The target was a MATH domain-containing protein from Caenorhabditis remanei.

Target sequence: MINDEYLESIAVVSMMLLDPEGFRRKMETDEEFRKKQMAWYEKQKAVYAEEERLEKEMKKKCNLKEKVEELDPKALEMAEKKKERNKRSRENKKKKKLIQKEAEAVKKMDSDANRSDEIRNIND

Starting binder sequence: SMAGYSEAERPIVRAQFEEFGLKVMKANGIDDPESIAEMRKELKEMSDDELWDYPYEQLMEVLSQ

Modelled complex:
């Protein structure tokens, strides 16, 4: 499914990366774009603030909680997740690179199908 | 780099880059809440230079499609 938020994010990020002055100009001249970016930014700050608040609450409860680490499967699970997370992050980057390479090859095949496979035979 | 953005512009740009990283992860099929929260934390902890490089690579791949 094509996601309009994703396509819009691609457009905004492209402008920010490739044309910073164009982004600035659009923020200054397009009031709806500016309002959308500022509203989105406030939403993002609220997400981070909520996460930080939840982390502080959990930290407070853990400080008050006496626990035996050998009997706490949650502590073992979290340590295991941390190790796996680090491994997965690096593997995901490599997998993404391989998947992108394969997707690029498939797109090339689709383009070649539009023109014909005869291109490989020199005659086309 | 982010050096071309003012102090007022930089937080907005960072937030977009961070969310873009999450949207790419979701587009690749990784959308469980724990993975999202983990990635958001990693992106938030990235320096300006690191955060610049990540969405740039992802964007170049997407645009080449």
């Amino acid at each position: 499914m094509i996601n309009d938020e994703y396509l819009e994010s691609i457009a905004v990020v492209s402008m920010m990366l490739l044309d910073p002055e164009g982004f600035r100009r659009k923020m200054e001249t397009d009031e709806e774009f500016r309002k959308k970016q500022m509203a989105w930014y406030e939403k993002q700050k609220a997400v981070y603030a909520e996460e930080e608040r939840l982390e502080k609450e959990m930290k407070k409860k853990c400080n008050l909680k006496e626990k035996v680490e050998e009997l706490d499967p949650k502590a073992l699970e979290m340590a295991e997740k941390k190790k796996e997370r680090n491994k997965r992050s690096r593997e995901n980057k490599k997998k993404k690179k391989l998947i992108q390479k394969e997707a690029e090859a498939v797109k090339k095949m689709d383009s070649d199908a539009n023109r014909s496979d005869e291109i490989r035979n020199i005659n086309d | 780099s982010m050096a071309g953005y003012s102090e007022a512009e930089r937080p907005i740009v960072r937030a977009q880059f961070e969310e873009f990283g999450l949207k790419v992860m979701k587009a690749n099929g990784i959308d469980d809440p724990e993975s999202i929260a983990e990635m958001r934390k990693e992106l938030k902890e990235m320096s300006d230079d690191e955060l610049w490089d990540y969405p740039y690579e992802q964007l170049m791949e997407v645009l080449s499609q």

All structures and binding outcomes described here were predicted by computation, and none was measured in an assay.

## Variant 1: E9M, K23L, R40K

Together, E9M, K23L and R40K tightened the predicted hold on the target relative to the starting design. In the binder's first helix, Met9 exchanged a salt bridge to target Arg24 for nonpolar contact with Arg24 and Met27, while Leu23 kept target Tyr6 but lost Ser9. In the second helix, Lys40 preserved the salt bridge to target Glu51. Elsewhere, binder Glu38 and Glu42 gained polar links to target Asn86 and Arg90, and binder Glu18 lost its hydrogen bond to target Tyr48. Added hydrophobic contact may have helped, although no mutation was isolated. All three were carried forward in the running best.

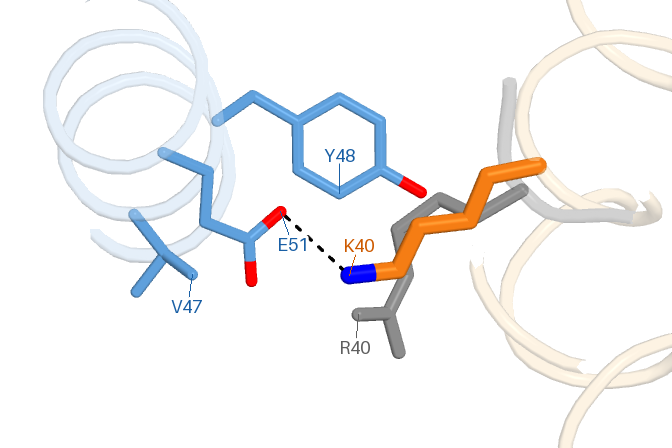
R40K beside target Val47, Tyr48 and Glu51, with the old side chain in gray, the new one in orange and target residues in blue. Each close-up shows one of several predicted models, with close polar atoms joined by dashes; the text counts only contacts that most of the models share.

## Variant 2: L59A, L63Y

With L59A and L63Y, the complex was predicted to be less stable than that of the running best. In the binder's third helix, Leu59 had rested against target Ser14, Leu17 and Leu18, whereas alanine only grazed target Tyr6. Binder Leu63 had been marginal, and tyrosine found no lasting partner. Uncovering the target's leucines was the likelier cost, and neither mutation was kept.

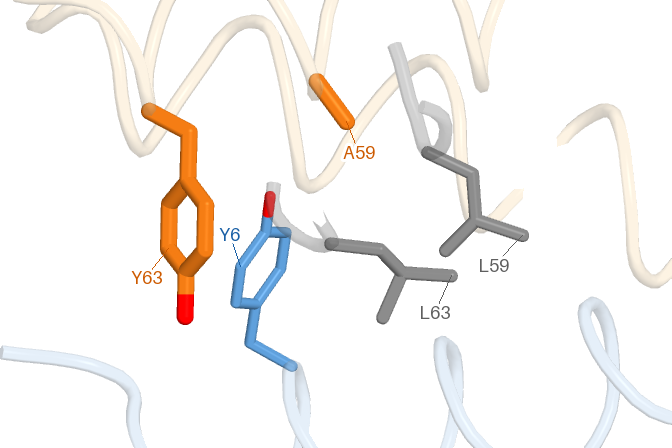
L59A and L63Y with target Tyr6, the old binder superimposed on the new pose.

## Variant 3: Y5M, L23K, K40N

In the Y5M, L23K and K40N variant, predicted recognition of the target was far poorer than in the running best. Tyr5, in the binder's opening loop, had hydrogen-bonded to the backbone of target Met16 and lain against Met16, Pro20, Phe23 and Arg24. Methionine, lacking the ring and hydroxyl, retained only Pro20 and Phe23. Binder Asn40 lost the salt bridge to target Glu51 and the contact with Tyr48, while binder Lys23 still met target Tyr6. Losses at both positions 5 and 40 may have contributed, and the set was discarded.

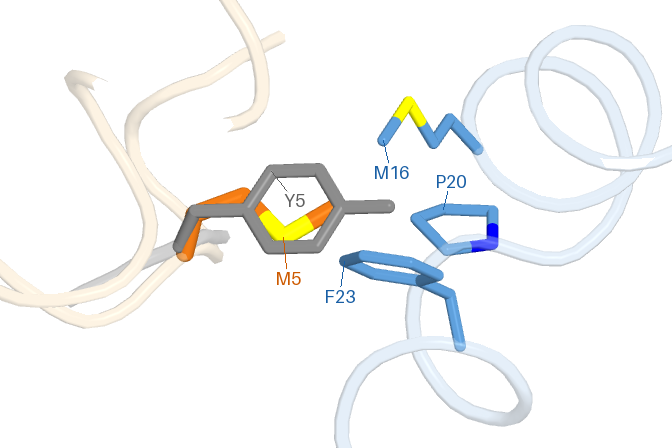
Y5M with target Met16, Pro20 and Phe23, the old binder superimposed on the new pose.

## Variant 4: E34M, S35Q

E34M and S35Q left the modelled hold about as it was. These second-helix positions had little contact with the target before mutation and no persistent contact afterwards. The links from binder Glu38 and Glu42 to target Asn86 and Arg90 disappeared without evident penalty, suggesting that they contributed little. The running best was unchanged.

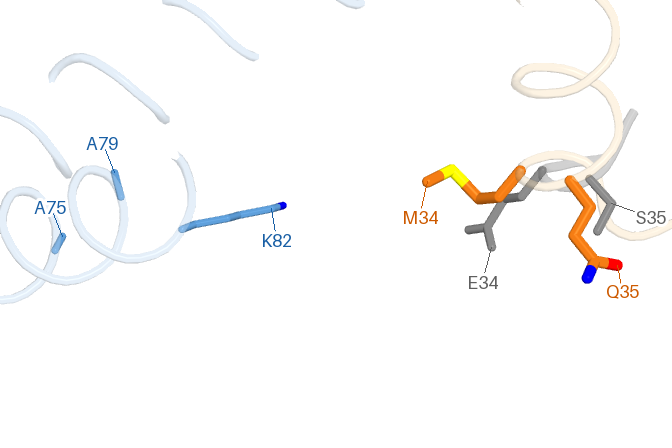
E34M and S35Q with target Ala75, Ala79 and Lys82.

## Variant 5: Y5I, E38D

Once the binder acquired Y5I and E38D, the computed complex was less stable. Binder Ile5 reached only target Pro20 and could not reproduce tyrosine's hydrogen bond. The shorter binder Asp38 gave up the bonds to target Asn86 and Arg90, and binder Met60 lost target Leu18. Because the Asn86 bond had already appeared dispensable, removal of Tyr5 was the more plausible cause. Both mutations were dropped.

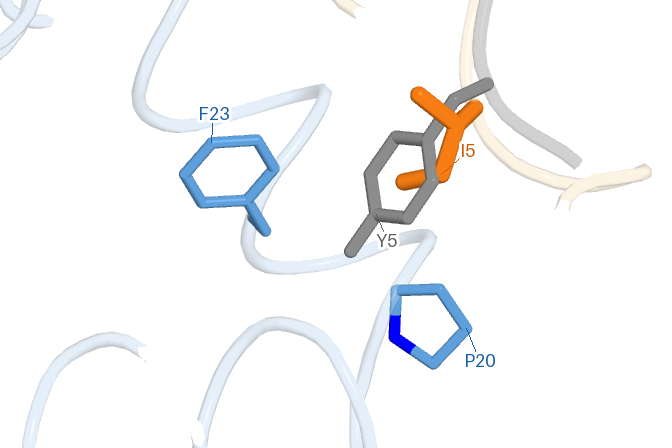
Y5I with target Pro20 and Phe23, the old binder superimposed on the new pose.

## Variant 6: I12L, E42R

In the I12L and E42R variant, predicted recognition roughly equalled that of the running best, which was retained. In the first helix, Leu12 stayed against target Tyr41 but traded Met38 for Trp40. Binder Arg42 lost the salt bridge to target Arg90, as expected of a charge reversal. Either both mutations mattered little or their effects cancelled.

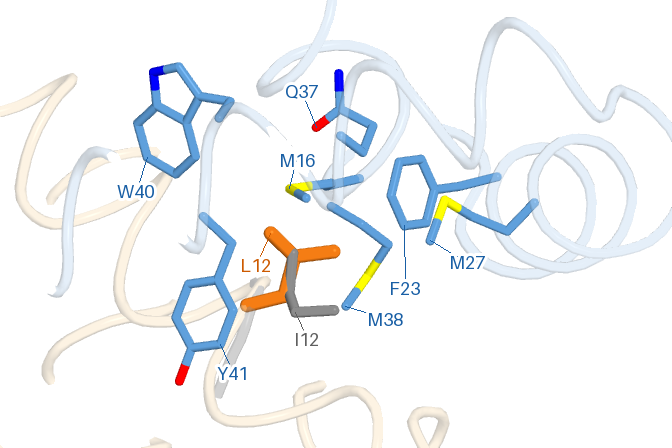
I12L among target residues including Met38, Trp40 and Tyr41.

## Variant 7: F17M, F20M

F17M and F20M loosened the predicted hold and were not adopted. Both first-helix positions kept their target partners: Val13, Met16 and Leu17 for position 17, and Ser9, Ile10 and Val13 for position 20. Binder Leu59 shifted from target Leu17 to Ile10, and binder Met60 lost target Leu18. Rigid aromatic rings may have covered this face of the target helix better than flexible methionines did.

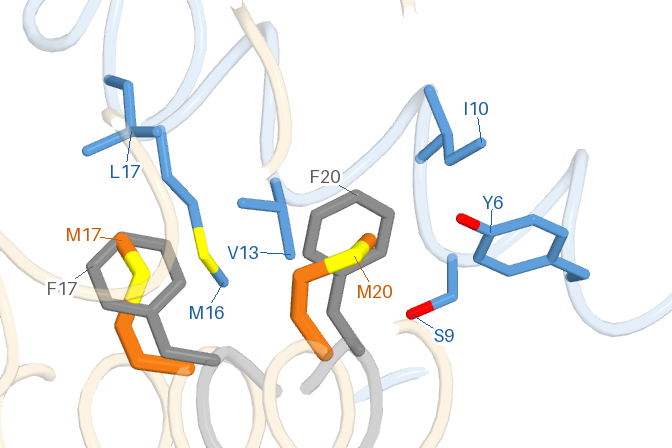
F17M and F20M with target Tyr6, Ser9, Ile10, Val13, Met16 and Leu17.

## Variant 8: V13I, Q16M, P55F

With V13I, Q16M and P55F, the complex was predicted to be far less stable, and the set was rejected. Binder Gln16 had lain among target Val12, Met16 and Trp40 while hydrogen-bonding to Gln37; methionine added target Phe23 but lost that bond. Binder Ile13 still met target Met16, and the bulky Phe55 only skimmed target Leu17. Binder Trp52 gained contact with target Met16 and Pro20, while binder Tyr5 ceased to rest on Met16. The missing hydrogen bond or local crowding could have been responsible.

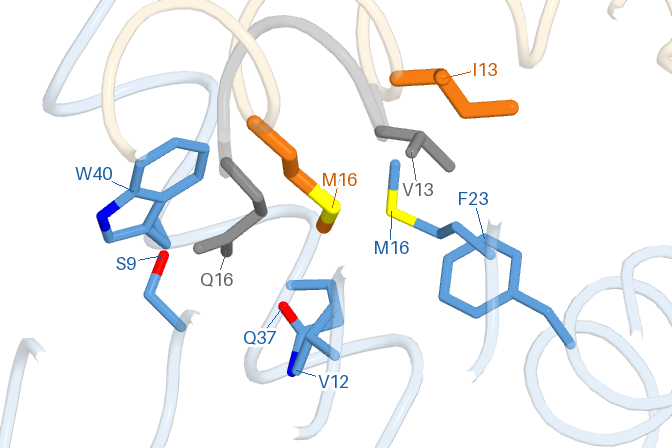
Q16M and V13I with target Ser9, Val12, Met16, Phe23, Gln37 and Trp40.

## Variant 9: L23V, L63E

In the L23V and L63E variant, computed recognition was poorer than in the running best. Binder Val23 still reached target Tyr6, whereas Glu63 lost leucine's faint contact with target Ser14 and Leu18, and nearby Leu59 slipped off target Leu17. A charge beside this hydrophobic patch, or thinner cover of Tyr6, may have been unfavorable. Neither mutation was retained.

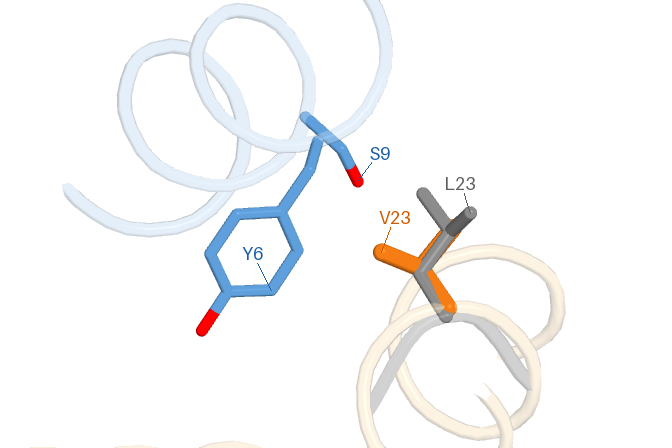
L23V with target Tyr6 and Ser9, the old binder superimposed on the new pose.

## Variant 10: D32P, L59F, L63M

D32P, L59F and L63M left the modelled hold looser and were set aside. Neither Pro32, in a binder loop, nor Met63 engaged the target steadily. Binder Phe59 kept target Ser14 and Leu18 but exchanged Leu17 for Ile10, and binder Met60 lost Leu18. The ring may have fitted this patch less well than leucine, although an effect of proline on the loop could not be excluded.

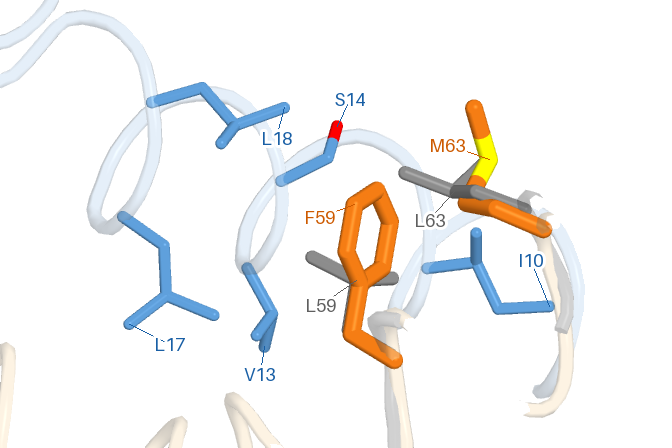
L59F and L63M with target Ile10, Val13, Ser14, Leu17 and Leu18.

## Variant 11: I12W, V13Q

When the binder acquired I12W and V13Q, the predicted complex became far less stable. Binder Trp12 kept target Tyr41 but lost Met38, and Gln13 placed a polar amide against target Met16. The binder shifted on the target, and its Tyr5 lost both the hydrogen bond and the packing with Met16. Excess bulk, misplaced polarity or both probably disturbed the fit, and the pair was discarded.

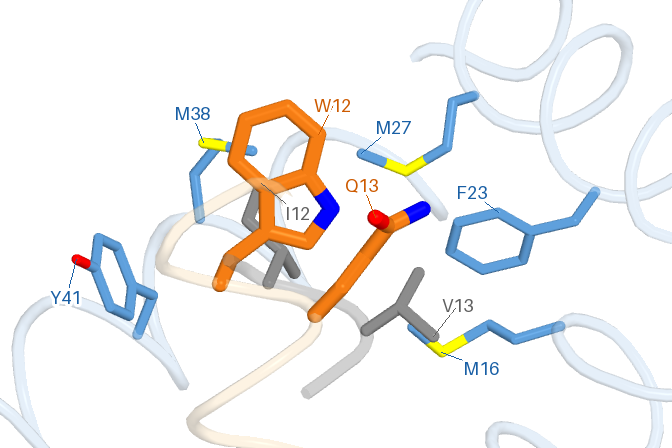
I12W and V13Q with target Met16, Phe23, Met27, Met38 and Tyr41.

## Variant 12: P11A, F20R, A27Q

In the P11A, F20R and A27Q variant, predicted recognition was far poorer, and the running best stood. No reliable bound arrangement emerged, so new contacts could not be assigned. Previously, binder Pro11 had touched target Tyr41, Ala27 had touched target Tyr6, and Phe20 had covered target Ser9, Ile10 and Val13. A charged arginine on that largely nonpolar surface was a plausible, though unisolated, cause.

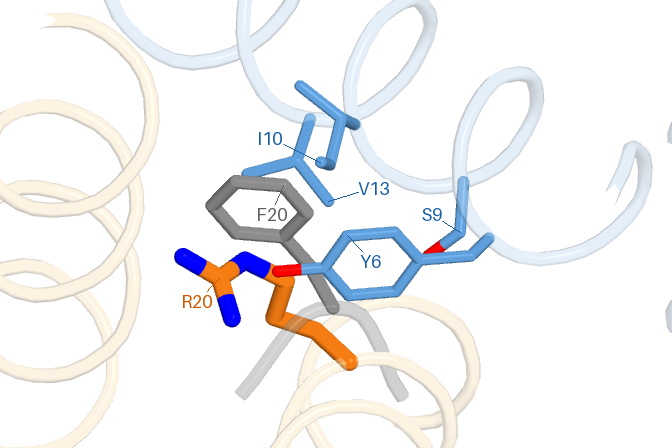
F20R with target Tyr6, Ser9, Ile10 and Val13.

## Variant 13: G4N, E38N, K44L

G4N, E38N and K44L left the predicted hold essentially unchanged and were not carried forward. In the binder's opening loop, Asn4 gained contact with target Pro20 and a backbone hydrogen bond to Arg24. Binder Asn38 lost the bonds to target Asn86 and Arg90. Binder Leu44 lay against target Tyr48 as lysine had, and binder Glu18 regained its hydrogen bond to that tyrosine. These peripheral gains and losses may have been small or balanced.

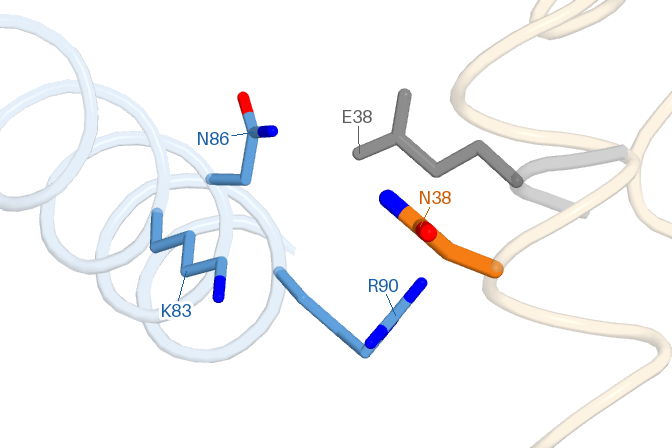
E38N with target Lys83, Asn86 and Arg90.

## Variant 14: F20W, E50K

With F20W and E50K, the complex was computed to be less stable, and neither was kept. Binder Trp20 met the same target residues as phenylalanine, but binder Ala27 lost target Tyr6, and links to target Asn86 and Arg90 also lapsed. In the third helix, Lys50 lost only a glancing contact with target Lys94. The larger ring may have nudged the first helix away from Tyr6, although the charge reversal could also have mattered.

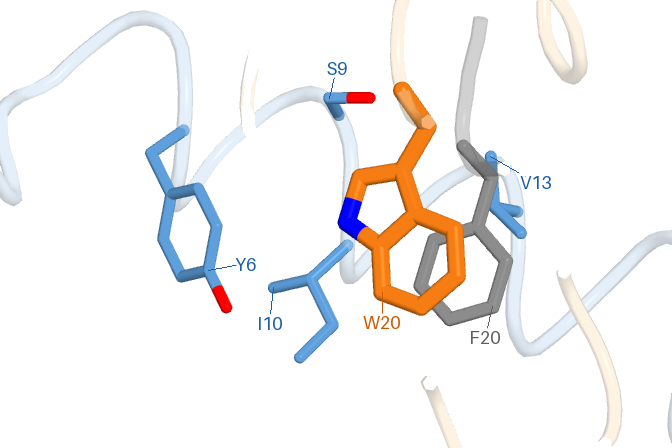
F20W with target Tyr6, Ser9, Ile10 and Val13.

## Variant 15: Q16K, E42R, D53N

In the Q16K, E42R and D53N variant, modelled recognition was far poorer, and the binder could not be placed with confidence. E42R had been tolerated in variant 6, and binder Asp53 had only brushed target Lys97. Suspicion therefore fell on binder Lys16, which would bring a charge among target Val12, Met16 and Trp40 in place of the neutral amide bonded to Gln37. The set was rejected.

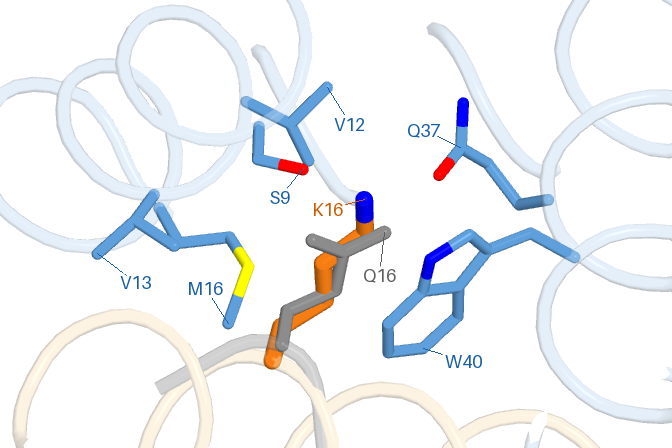
Q16K with target Ser9, Val12, Val13, Met16, Gln37 and Trp40.

## Variant 16: M9W, K44E, L59T

M9W, K44E and L59T made the predicted hold far looser and were discarded. Binder Trp9 retained target Arg24 and Met27, but Glu44 largely withdrew from target Tyr48, and the small, polar Thr59 only grazed target Val13, Ser14 and Leu17. Binder Ala27 also lost target Tyr6. Reduced hydrophobic cover at position 59 echoed variant 2, and the other mutations may have compounded it.

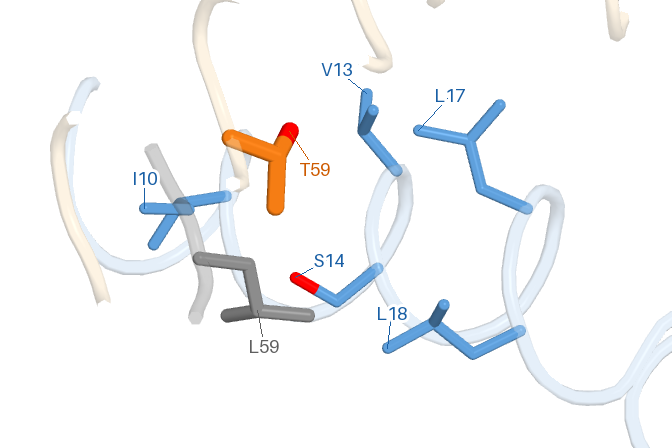
L59T with target Ile10, Val13, Ser14, Leu17 and Leu18.

## Variant 17: Q16N, W52F

With Q16N and W52F, the complex was expected to be less stable, and the running best remained. Binder Asn16, one methylene shorter than glutamine, kept target Met16 and Trp40 but lost Val12 and the hydrogen bond to Gln37. In the third helix, Phe52 still met target Leu17. The amide at position 16 thus seemed to need glutamine's reach, though the smaller ring at 52 may have shared the cost.

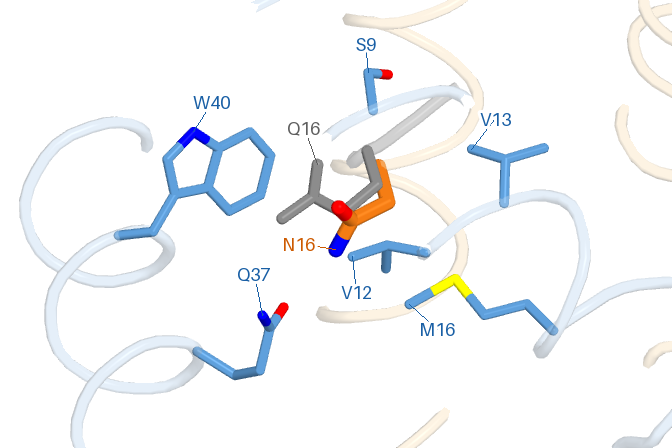
Q16N with target Ser9, Val12, Val13, Met16, Gln37 and Trp40.

## Variant 18: I12L, P55A

In the I12L and P55A variant, predicted recognition was greatly improved over the running best, and both mutations were kept. Binder Leu12 again traded target Met38 for Trp40 while retaining Tyr41. Binder Ala55 settled against target Leu17, which proline had scarcely reached, although binder Met60 lost target Leu18. Replacing proline restores a backbone NH and may have let the third helix sit better. Variant 6 pointed to P55A as the main contributor, but E42R could have masked a benefit of I12L there.

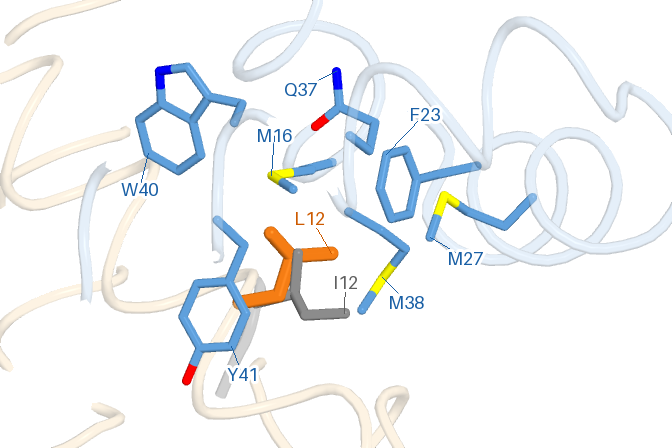
I12L with target Met16, Phe23, Met27, Gln37, Met38, Trp40 and Tyr41.

## The final design and the target's preferences

Variant 18 was the best design overall. It carried E9M, I12L, K23L, R40K and P55A, and was predicted to bind far better than the starting design, with a confidently modelled interface.

Final binder sequence: SMAGYSEAMRPLVRAQFEEFGLLVMKANGIDDPESIAEMKKELKEMSDDELWDYAYEQLMEVLSQ

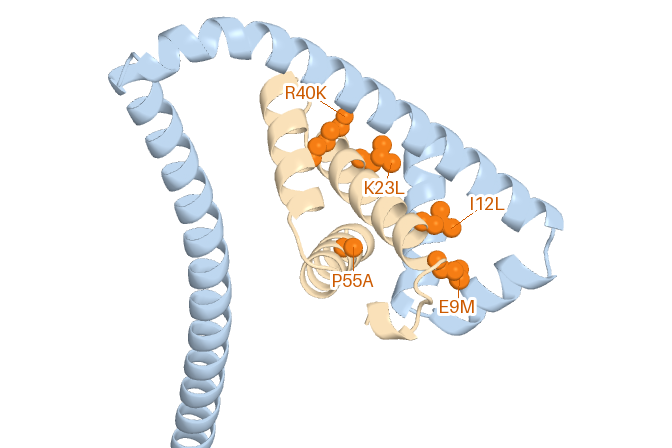
The final complex, with the target in pale blue, the binder in pale orange and side chains that differ from the start as orange spheres.

The predictions favored close hydrophobic cover of the target helix from Tyr6 to Leu18, although each positional preference was inferred from grouped mutations. On the binder, this meant phenylalanine at 17 and 20, valine at 13 and leucine at 59, with Trp52, Ala55 and Tyr56 gathered around target Leu17. Moderately sized nonpolar side chains suited binder position 9, against target Phe23, Arg24 and Met27, position 12, against target Trp40 and Tyr41, and position 23, against target Tyr6. The favored polar groups were precisely placed: binder Tyr5 bonded to the backbone of target Met16, binder Gln16 to target Gln37, and binder Lys40 paired with target Glu51.

The predictions disfavored variants that replaced binder Tyr5 or Gln16, put a charge at 16 or 20, introduced tryptophan at 9, 12 or 20, or made position 59 smaller, polar or aromatic. Outlying links to target Asn86 and Arg90 appeared to add little.